# Fitting a nanobody to the helices of an EF-hand protein

The chemical problem at this site is that oily and polar groups lie side by side. Leucine, valine and methionine share a helical surface with asparagine, serine and acidic residues, so a binder has to cover the first group without leaving the second short of hydrogen-bond partners. The target is an EF-hand domain-containing protein from Thermomonosporaceae, and the binder is a nanobody, numbered sequentially along its chain.

Target sequence: MANVEDYRATFEMVDVDGDGYISAAELKNLMSALGQEITDSRAVEVIVEGDRSRDGKLSLEEFAQFVASYGI

Starting nanobody: QVQLQESGGGLVQPGGSLRLSCAASGSTIRNMIMGWYRQDPGKGRELVALILSAAVKMYAGSVKGRFTISRDNAKNTVYLEMSSLKPEDTAVYYCNAIKFGRGGSREEFWGQGTQVTVSS

Co-folded model of the target and the binder:
């Protein structure tokens, strides 16, 4: 189970501009650094599936669920 | 510019333990993904462990349950505690740091390496 607070420090590390959301580009960059390369289309798909606000970005909760799905 | 210096390597018998340290200078590691890689002669570097935060860590399958990565941001240092060491763990171990930047860029830094030899 993803405990959101467990991922806050990681989220903040990736959210370079500090706007409280992670873009598709930032997500790809993180996954690449973890050796889990994802395509542009996969990154967009994850954003679309997780993005309730429809601004094309992930919140902390959505980010935590996604990263946890990789067993991280 | 970040400089990374590994220490703690050495010769150990199978089943033994070692603790590697990676001291960083030039910048705080607080906002960086820290990691350990290892390399056999003539091969590429292989991921051993990554730490993003105290709760978010990854390990290679071959070391899971035997190695523990940790970080101490106040000391600007990352550790790899290795136990139940096997001859196949023999390698040069490298510390790695990754910092994310704007526009999806990233910077990557490497240490010089420390030798771990597991031999009976």
């Amino acid at each position: 189970m993803a405990n959101v607070e467990d991922y806050r420090a990681t989220f903040e590390m990736v959210d370079v501009d500090g706007d409280g959301y992670i873009s598709a580009a930032e997500l790809k960059n993180l996954m690449s650094a973890l050796g889990q390369e994802i395509t542009d289309s996969r990154a967009v798909e994850v954003i679309v599936e997780g993005d309730r606000s429809r601004d094309g970005k992930l919140s902390l909760e959505e980010f935590a669920q996604f990263v946890a799905s990789y067993g991280i | 510019q970040v400089q990374l210096q590994e220490s703690g390597g050495g010769l150990v018998q199978p089943g033994g333990s070692l603790r590697l340290s990676c001291a960083a200078s030039g910048s705080t590691i607080r906002n960086m993904i820290m990691g350990w890689y290892r390399q056999d002669p003539g091969k590429g570097r292989e991921l051993v462990a990554l730490i993003l935060s105290a709760a978010v860590k990854m390990y290679a399958g071959s070391v899971k349950g035997r190695f523990t990565i940790s970080r101490d941001n106040a000391k600007n240092t990352v550790y790899l505690e290795m136990s139940s060491l096997k001859p196949e763990d023999t390698a040069v171990y490298y510390c790695n740091a990754i910092k994310f930047g704007r526009g999806g860029s990233r910077e990557e830094f490497w240490g010089q390496g420390t030798q771990v030899t597991v031999s009976s």

All structures and binding effects here come from computation, not measurement. The nanobody meets the target mainly through CDR2 and CDR3, and each trial makes replacements in the incumbent, the best design so far.

## Trial 1: Positions 100 and 106

Carrying methionine in place of Phe100 and glycine in place of Arg106, the binder is predicted to interact far more weakly than the incumbent. In the starting CDR3, Phe100 rests on the target's Met13, Val14, Asn29, Leu30 and Ala33, while Arg106 hydrogen-bonds to Asn29 and Ser32. The variant has no reliable pose, and the two replacements cannot be judged separately.

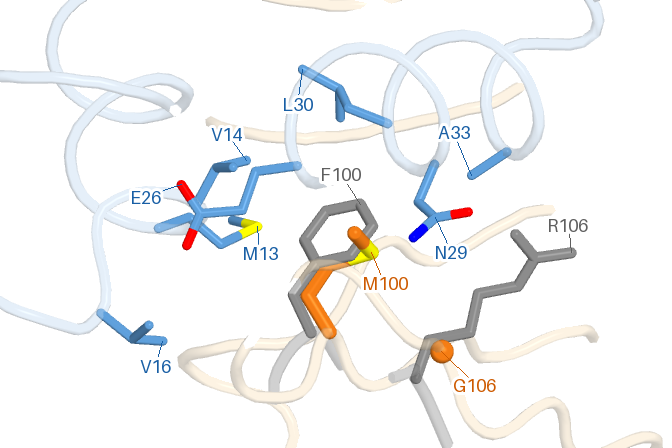
Methionine at 100 and glycine at 106 near target Met13, Val14 and Asn29, with old side chains gray, new ones orange and target residues blue. In every panel, a dashed line is a polar contact in that particular model; the text goes by what most predictions agree on, which may be fewer bonds.

## Trial 2: Position 104

With alanine in place of Gly104, the target is engaged better in the model. This CDR3 residue keeps its backbone hydrogen bond to the target's Asn29 and now also touches Ala25 and Glu26. The methyl group probably fills a small gap and may steady the loop. This design becomes the incumbent.

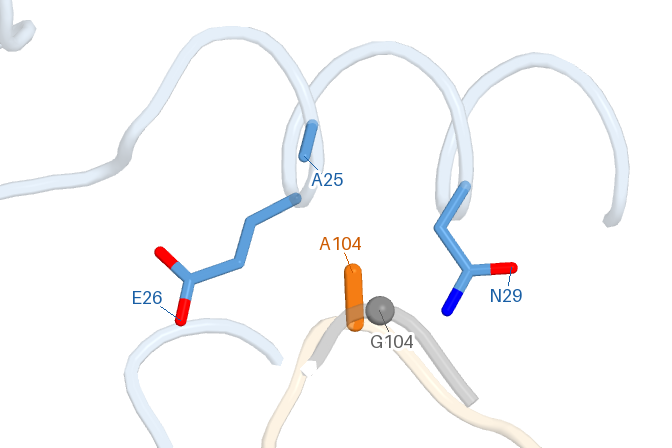
Alanine in place of Gly104, with target Ala25, Glu26 and Asn29.

## Trial 3: Position 52

For arginine in place of Leu52, the computed effect is very unfavorable. The CDR2 leucine lies against the target's Thr10 and Leu34, whereas the variant finds no dependable placement. A long, charged side chain presumably suits this snug, largely nonpolar spot poorly.

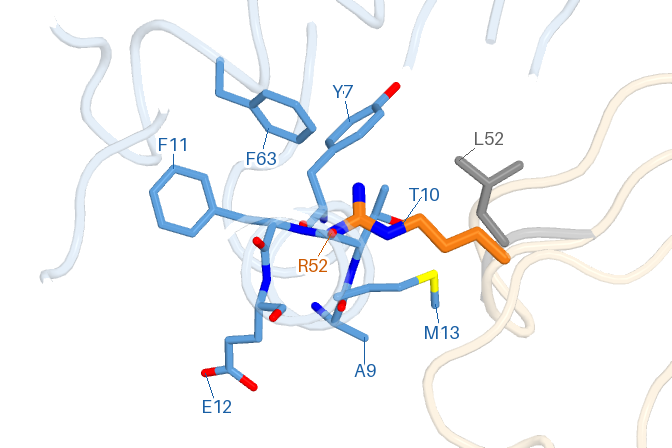
Arginine in place of Leu52, overlaid on the earlier pose near target Tyr7, Thr10 and Met13.

## Trial 4: Position 100

The expected consequence of leucine in place of Phe100 is roughly preserved binding. Leucine holds the target's Val14, Asn29 and Leu30 but gives up Met13 and Ala33. Elsewhere, the binder's Leu52 trades target Leu34 for Met13, Ser53 and Val56 engage target Thr10, and Ala104 loses its side-chain packing. These shifts seem to cancel, so an aromatic ring looks dispensable. The incumbent keeps Phe100.

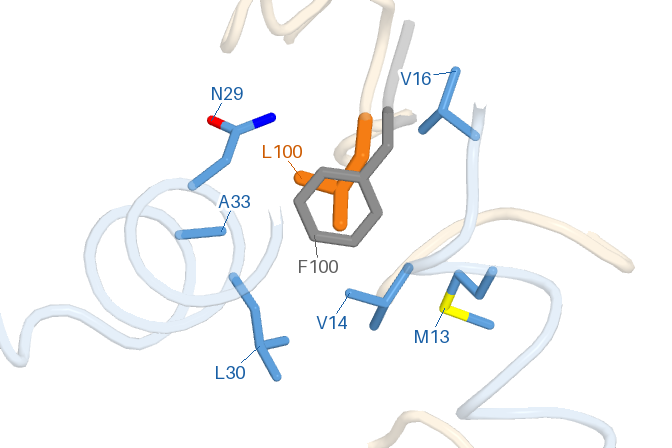
Leucine in place of Phe100, with target Met13, Val14, Asn29, Leu30 and Ala33.

## Trial 5: Position 100

Relative to the incumbent, proline in place of Phe100 makes the modelled interaction far weaker. No convincing pose emerges. Proline is also nonpolar, but it probably cannot reach the target's Val14 and Leu30 as phenylalanine and leucine do, and it constrains the loop's backbone.

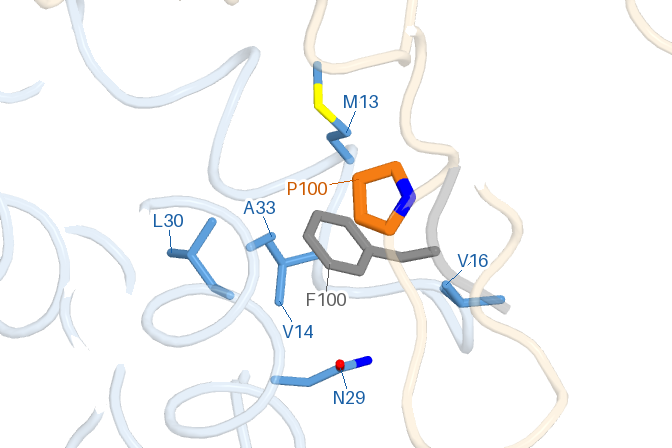
Proline in place of Phe100, overlaid on the earlier pose near target Val14, Asn29 and Leu30.

## Trial 6: Positions 105 and 106

Next come aspartate in place of Ser105 and glutamine in place of Arg106, and the predicted call is greatly reduced binding. Both original residues hydrogen-bond to the target's Asn29, the serine through its backbone. The variant cannot be placed with confidence. Losing a positive charge and adding a negative one may be costly against an acidic target, though neither replacement is isolated.

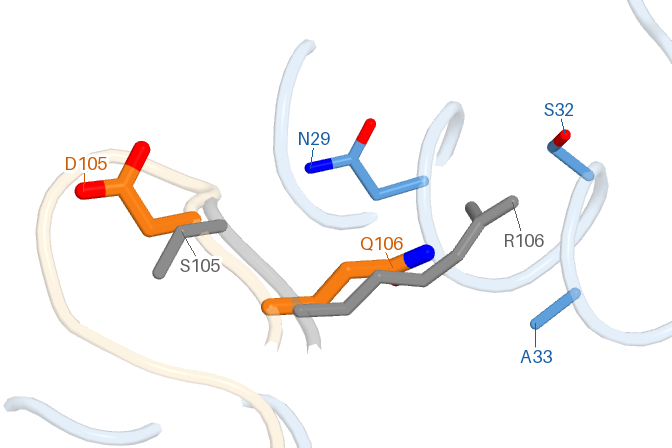
Aspartate at 105 and glutamine at 106, with target Asn29, Ser32 and Ala33.

## Trial 7: Positions 52 and 53

Carrying histidine in place of Leu52 and arginine in place of Ser53, the binder is expected to hold the target far more weakly. Ser53 only grazes the target's Asp6, Ala9 and Thr10, and the variant's pose is unresolved. Disturbing the leucine's fit against Thr10 and Leu34 could be enough, but the bulky arginine may contribute.

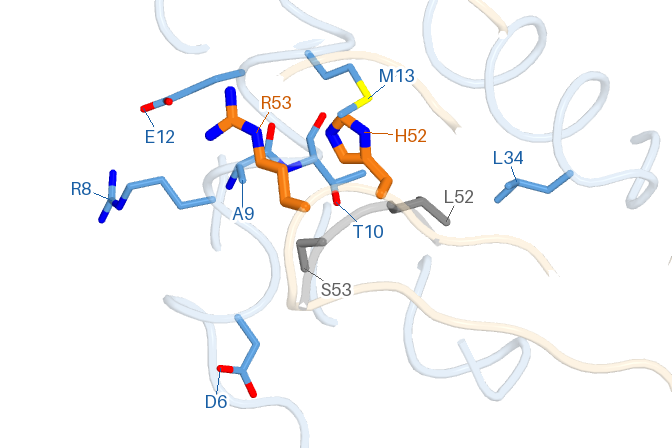
Histidine at 52 and arginine at 53, overlaid on the earlier pose near target Asp6, Thr10 and Leu34.

## Trial 8: Positions 56 and 106

With leucine in place of Val56 and valine in place of Arg106, predicted engagement improves. Leu56 in CDR2 keeps the target's Tyr7 but leaves Ile72. Val106 only packs against target Asn29, so the arginine's hydrogen bonds disappear. The binder also loses Ser105's backbone bond, Phe100's contact with Ala33 and Ala104's with Glu26. These losses do not explain the gain, but both replacements pass into the new incumbent.

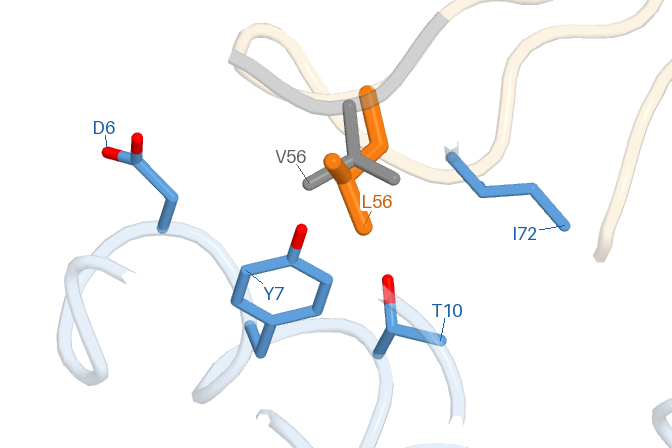
Leucine in place of Val56, with target Asp6, Tyr7, Thr10 and Ile72.

## Trial 9: Positions 58 and 101

For valine in place of Met58 and alanine in place of Gly101, the computed effect is unfavorable. Methionine in CDR2 spans the target's Leu34 and Ile72, while the shorter valine reaches only Ile72. Position 101 in CDR3 just brushes target Val16 either way. Lost reach is the likelier cause, although the pair is not separated.

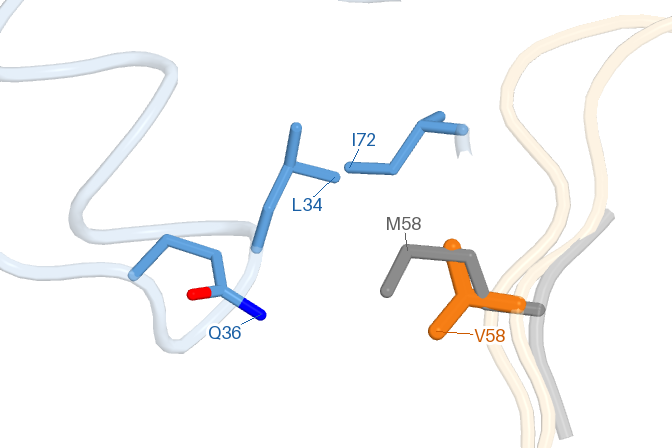
Valine in place of Met58, with target Leu34, Gln36 and Ile72.

## Trial 10: Position 101

The modelled consequence of leucine in place of Gly101 is essentially unchanged binding. Despite its size, leucine skims the target's Val16 just as glycine does, so its extra nonpolar surface apparently goes unused. The incumbent retains glycine.

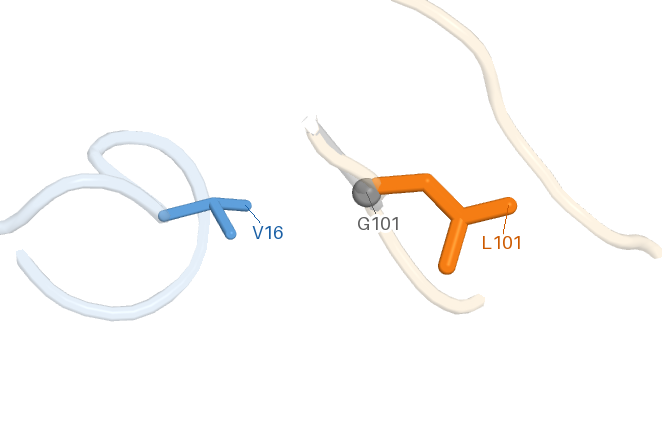
Leucine in place of Gly101, with target Val16.

## Trial 11: Position 106

Relative to the incumbent, tryptophan in place of Val106 makes the predicted interaction much weaker. Like valine, the indole only lies against the target's Asn29. The binder's Leu56 picks up Ile72 and Ala104 regains Glu26, but its CDR1 residue Ile33 loses target Met13. The contacts hardly account for so large a drop, though a rigid ring may be awkward to accommodate here.

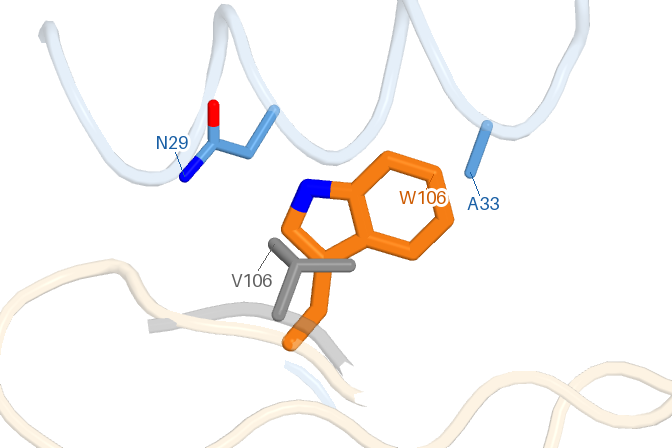
Tryptophan in place of Val106, with target Asn29 and Ala33.

## Trial 12: Positions 58 and 101

Here we have leucine in place of Met58 and phenylalanine in place of Gly101, and the predicted call is sharply reduced binding. Leu58 still meets the target's Leu34 and Ile72, Phe101 scarcely reaches Val16, and the binder's Leu56 gains Ile72. Nothing in these contacts explains the loss. Either branching at 58 or a ring at 101 could be responsible.

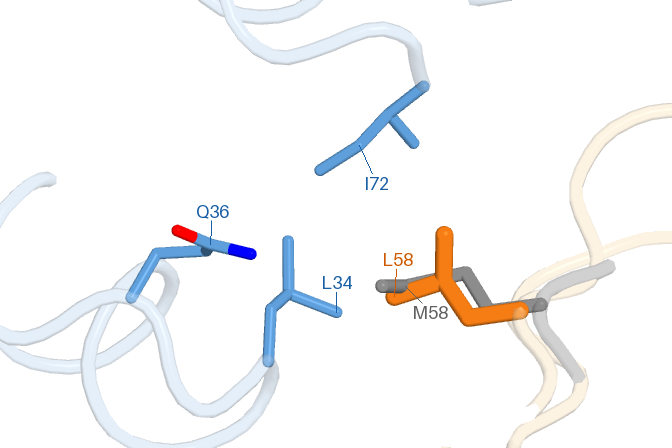
Leucine in place of Met58, with target Leu34, Gln36 and Ile72.

## Trial 13: Positions 55 and 56

Carrying methionine in place of Ala55 and glutamate in place of Leu56, the binder forms a far weaker interaction in the model. Alanine sits against the target's Asp6, but methionine finds no stable partner. Glu56 stays on target Tyr7 and hydrogen-bonds to Thr10, while the binder's Ile33 loses Met13. The new bond may not repay the cost of drawing a carboxylate out of water, though methionine could share the blame.

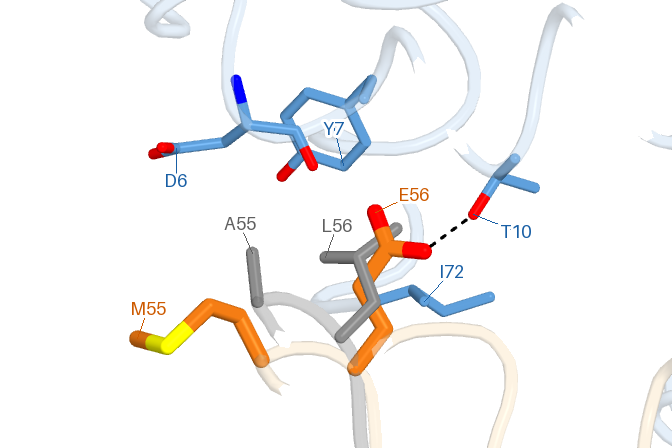
Methionine at 55 and glutamate at 56, with target Asp6, Tyr7 and Thr10.

## Trial 14: Positions 101 and 106

With leucine in place of Gly101 and arginine in place of Val106, the target is predicted to be engaged better. Arginine again hydrogen-bonds to the target's Ser32 and Asn29, including the latter's backbone, and lies along Ser32 and Ala33. The neighboring Phe100, Ala104 and Ser105 recover the contacts lost in trial 8. Leu101 remains marginal and was neutral alone, so arginine probably supplies the gain, which in turn suggests that Leu56 drove trial 8. The incumbent takes both replacements.

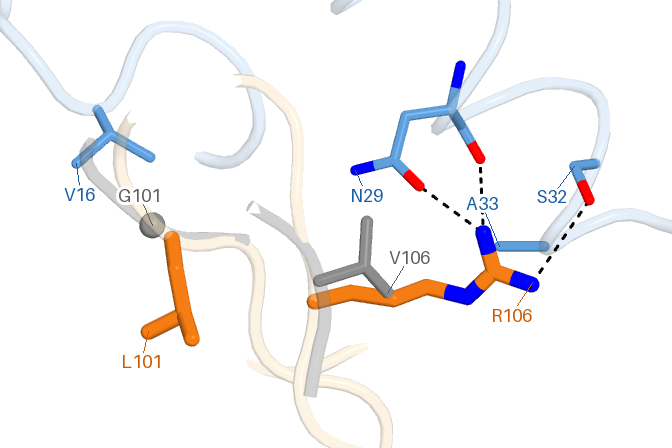
Leucine at 101 and arginine at 106, with target Val16, Asn29, Ser32 and Ala33.

## Trial 15: Positions 52 and 104

For glutamine in place of Leu52 and tryptophan in place of Ala104, the expected effect is strongly unfavorable. The variant has no trustworthy pose. Glutamine would bring an amide against the target's Leu34, and tryptophan may overfill the space by Ala25 and Glu26. Either could suffice.

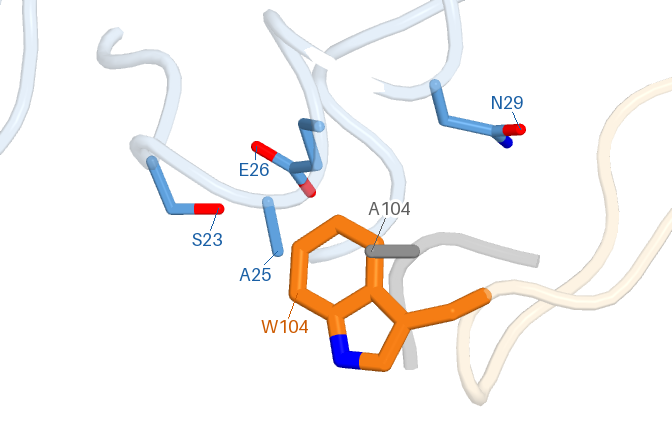
Tryptophan in place of Ala104, with target Ala25, Glu26 and Asn29.

## Trial 16: Positions 52 and 98

The computed consequence of phenylalanine in place of Leu52 and leucine in place of Ile98 is greatly weakened binding. Phe52 keeps the target's Thr10 and Leu34, but Leu98 in CDR3 nearly loses the isoleucine's contact with Ala33. The binder's Leu50 and Met58 also part from Leu34, and Phe100 from Met13. The ring may wedge the surfaces apart, although its effect is not isolated.

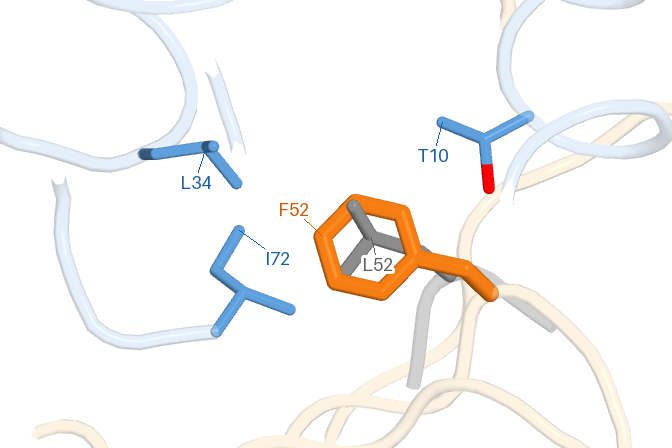
Phenylalanine in place of Leu52, with target Thr10, Leu34 and Ile72.

## What this target wants from a binder

The best design comes from trial 14 and differs from the start by Leu56, Leu101 and Ala104. Its predicted binding is far better than the starting nanobody's, with moderate confidence in the interface.

Final nanobody: QVQLQESGGGLVQPGGSLRLSCAASGSTIRNMIMGWYRQDPGKGRELVALILSAALKMYAGSVKGRFTISRDNAKNTVYLEMSSLKPEDTAVYYCNAIKFLRGASREEFWGQGTQVTVSS

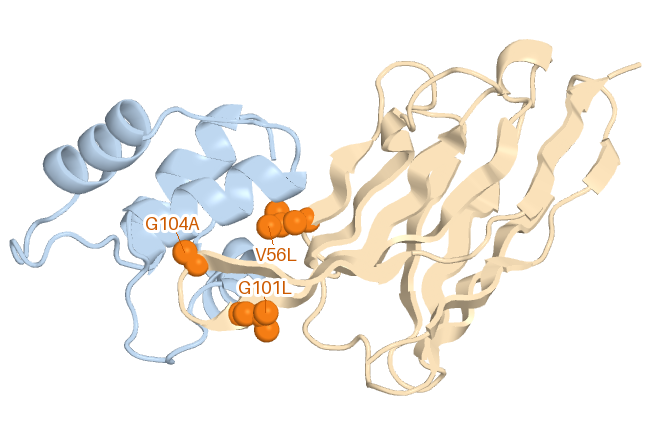
The final complex, with the target pale blue, the binder pale orange and side chains that differ from the start as orange spheres.

The predictions favor a closely fitted nonpolar center. The binder's Leu50, Leu52 and Met58 gather around target Leu34, Ile98 meets Ala33, and Ile33 covers Met13. Position 100 needs a hydrophobic side chain that reaches target Val14 and Leu30, with phenylalanine and leucine about equal. Leucine appears preferable at 56, against target Tyr7, and alanine beats glycine at 104.

At the polar edge, the predictions favor Arg106 bonding to target Asn29 and Ser32, alongside backbone bonds from 104 and 105 to Asn29. The binder's Arg102 also forms a modelled salt bridge with target Asp17, though no trial tests it. Position 101 accepts glycine or leucine.

The clearest things to avoid are arginine at 52, proline at 100 and tryptophan at 106. Other departures from Leu52 or Met58, acids at 56 or 105, and bulk at 55 or 104 also fare poorly in the models, but each appears only alongside a second replacement, so those cautions are less certain.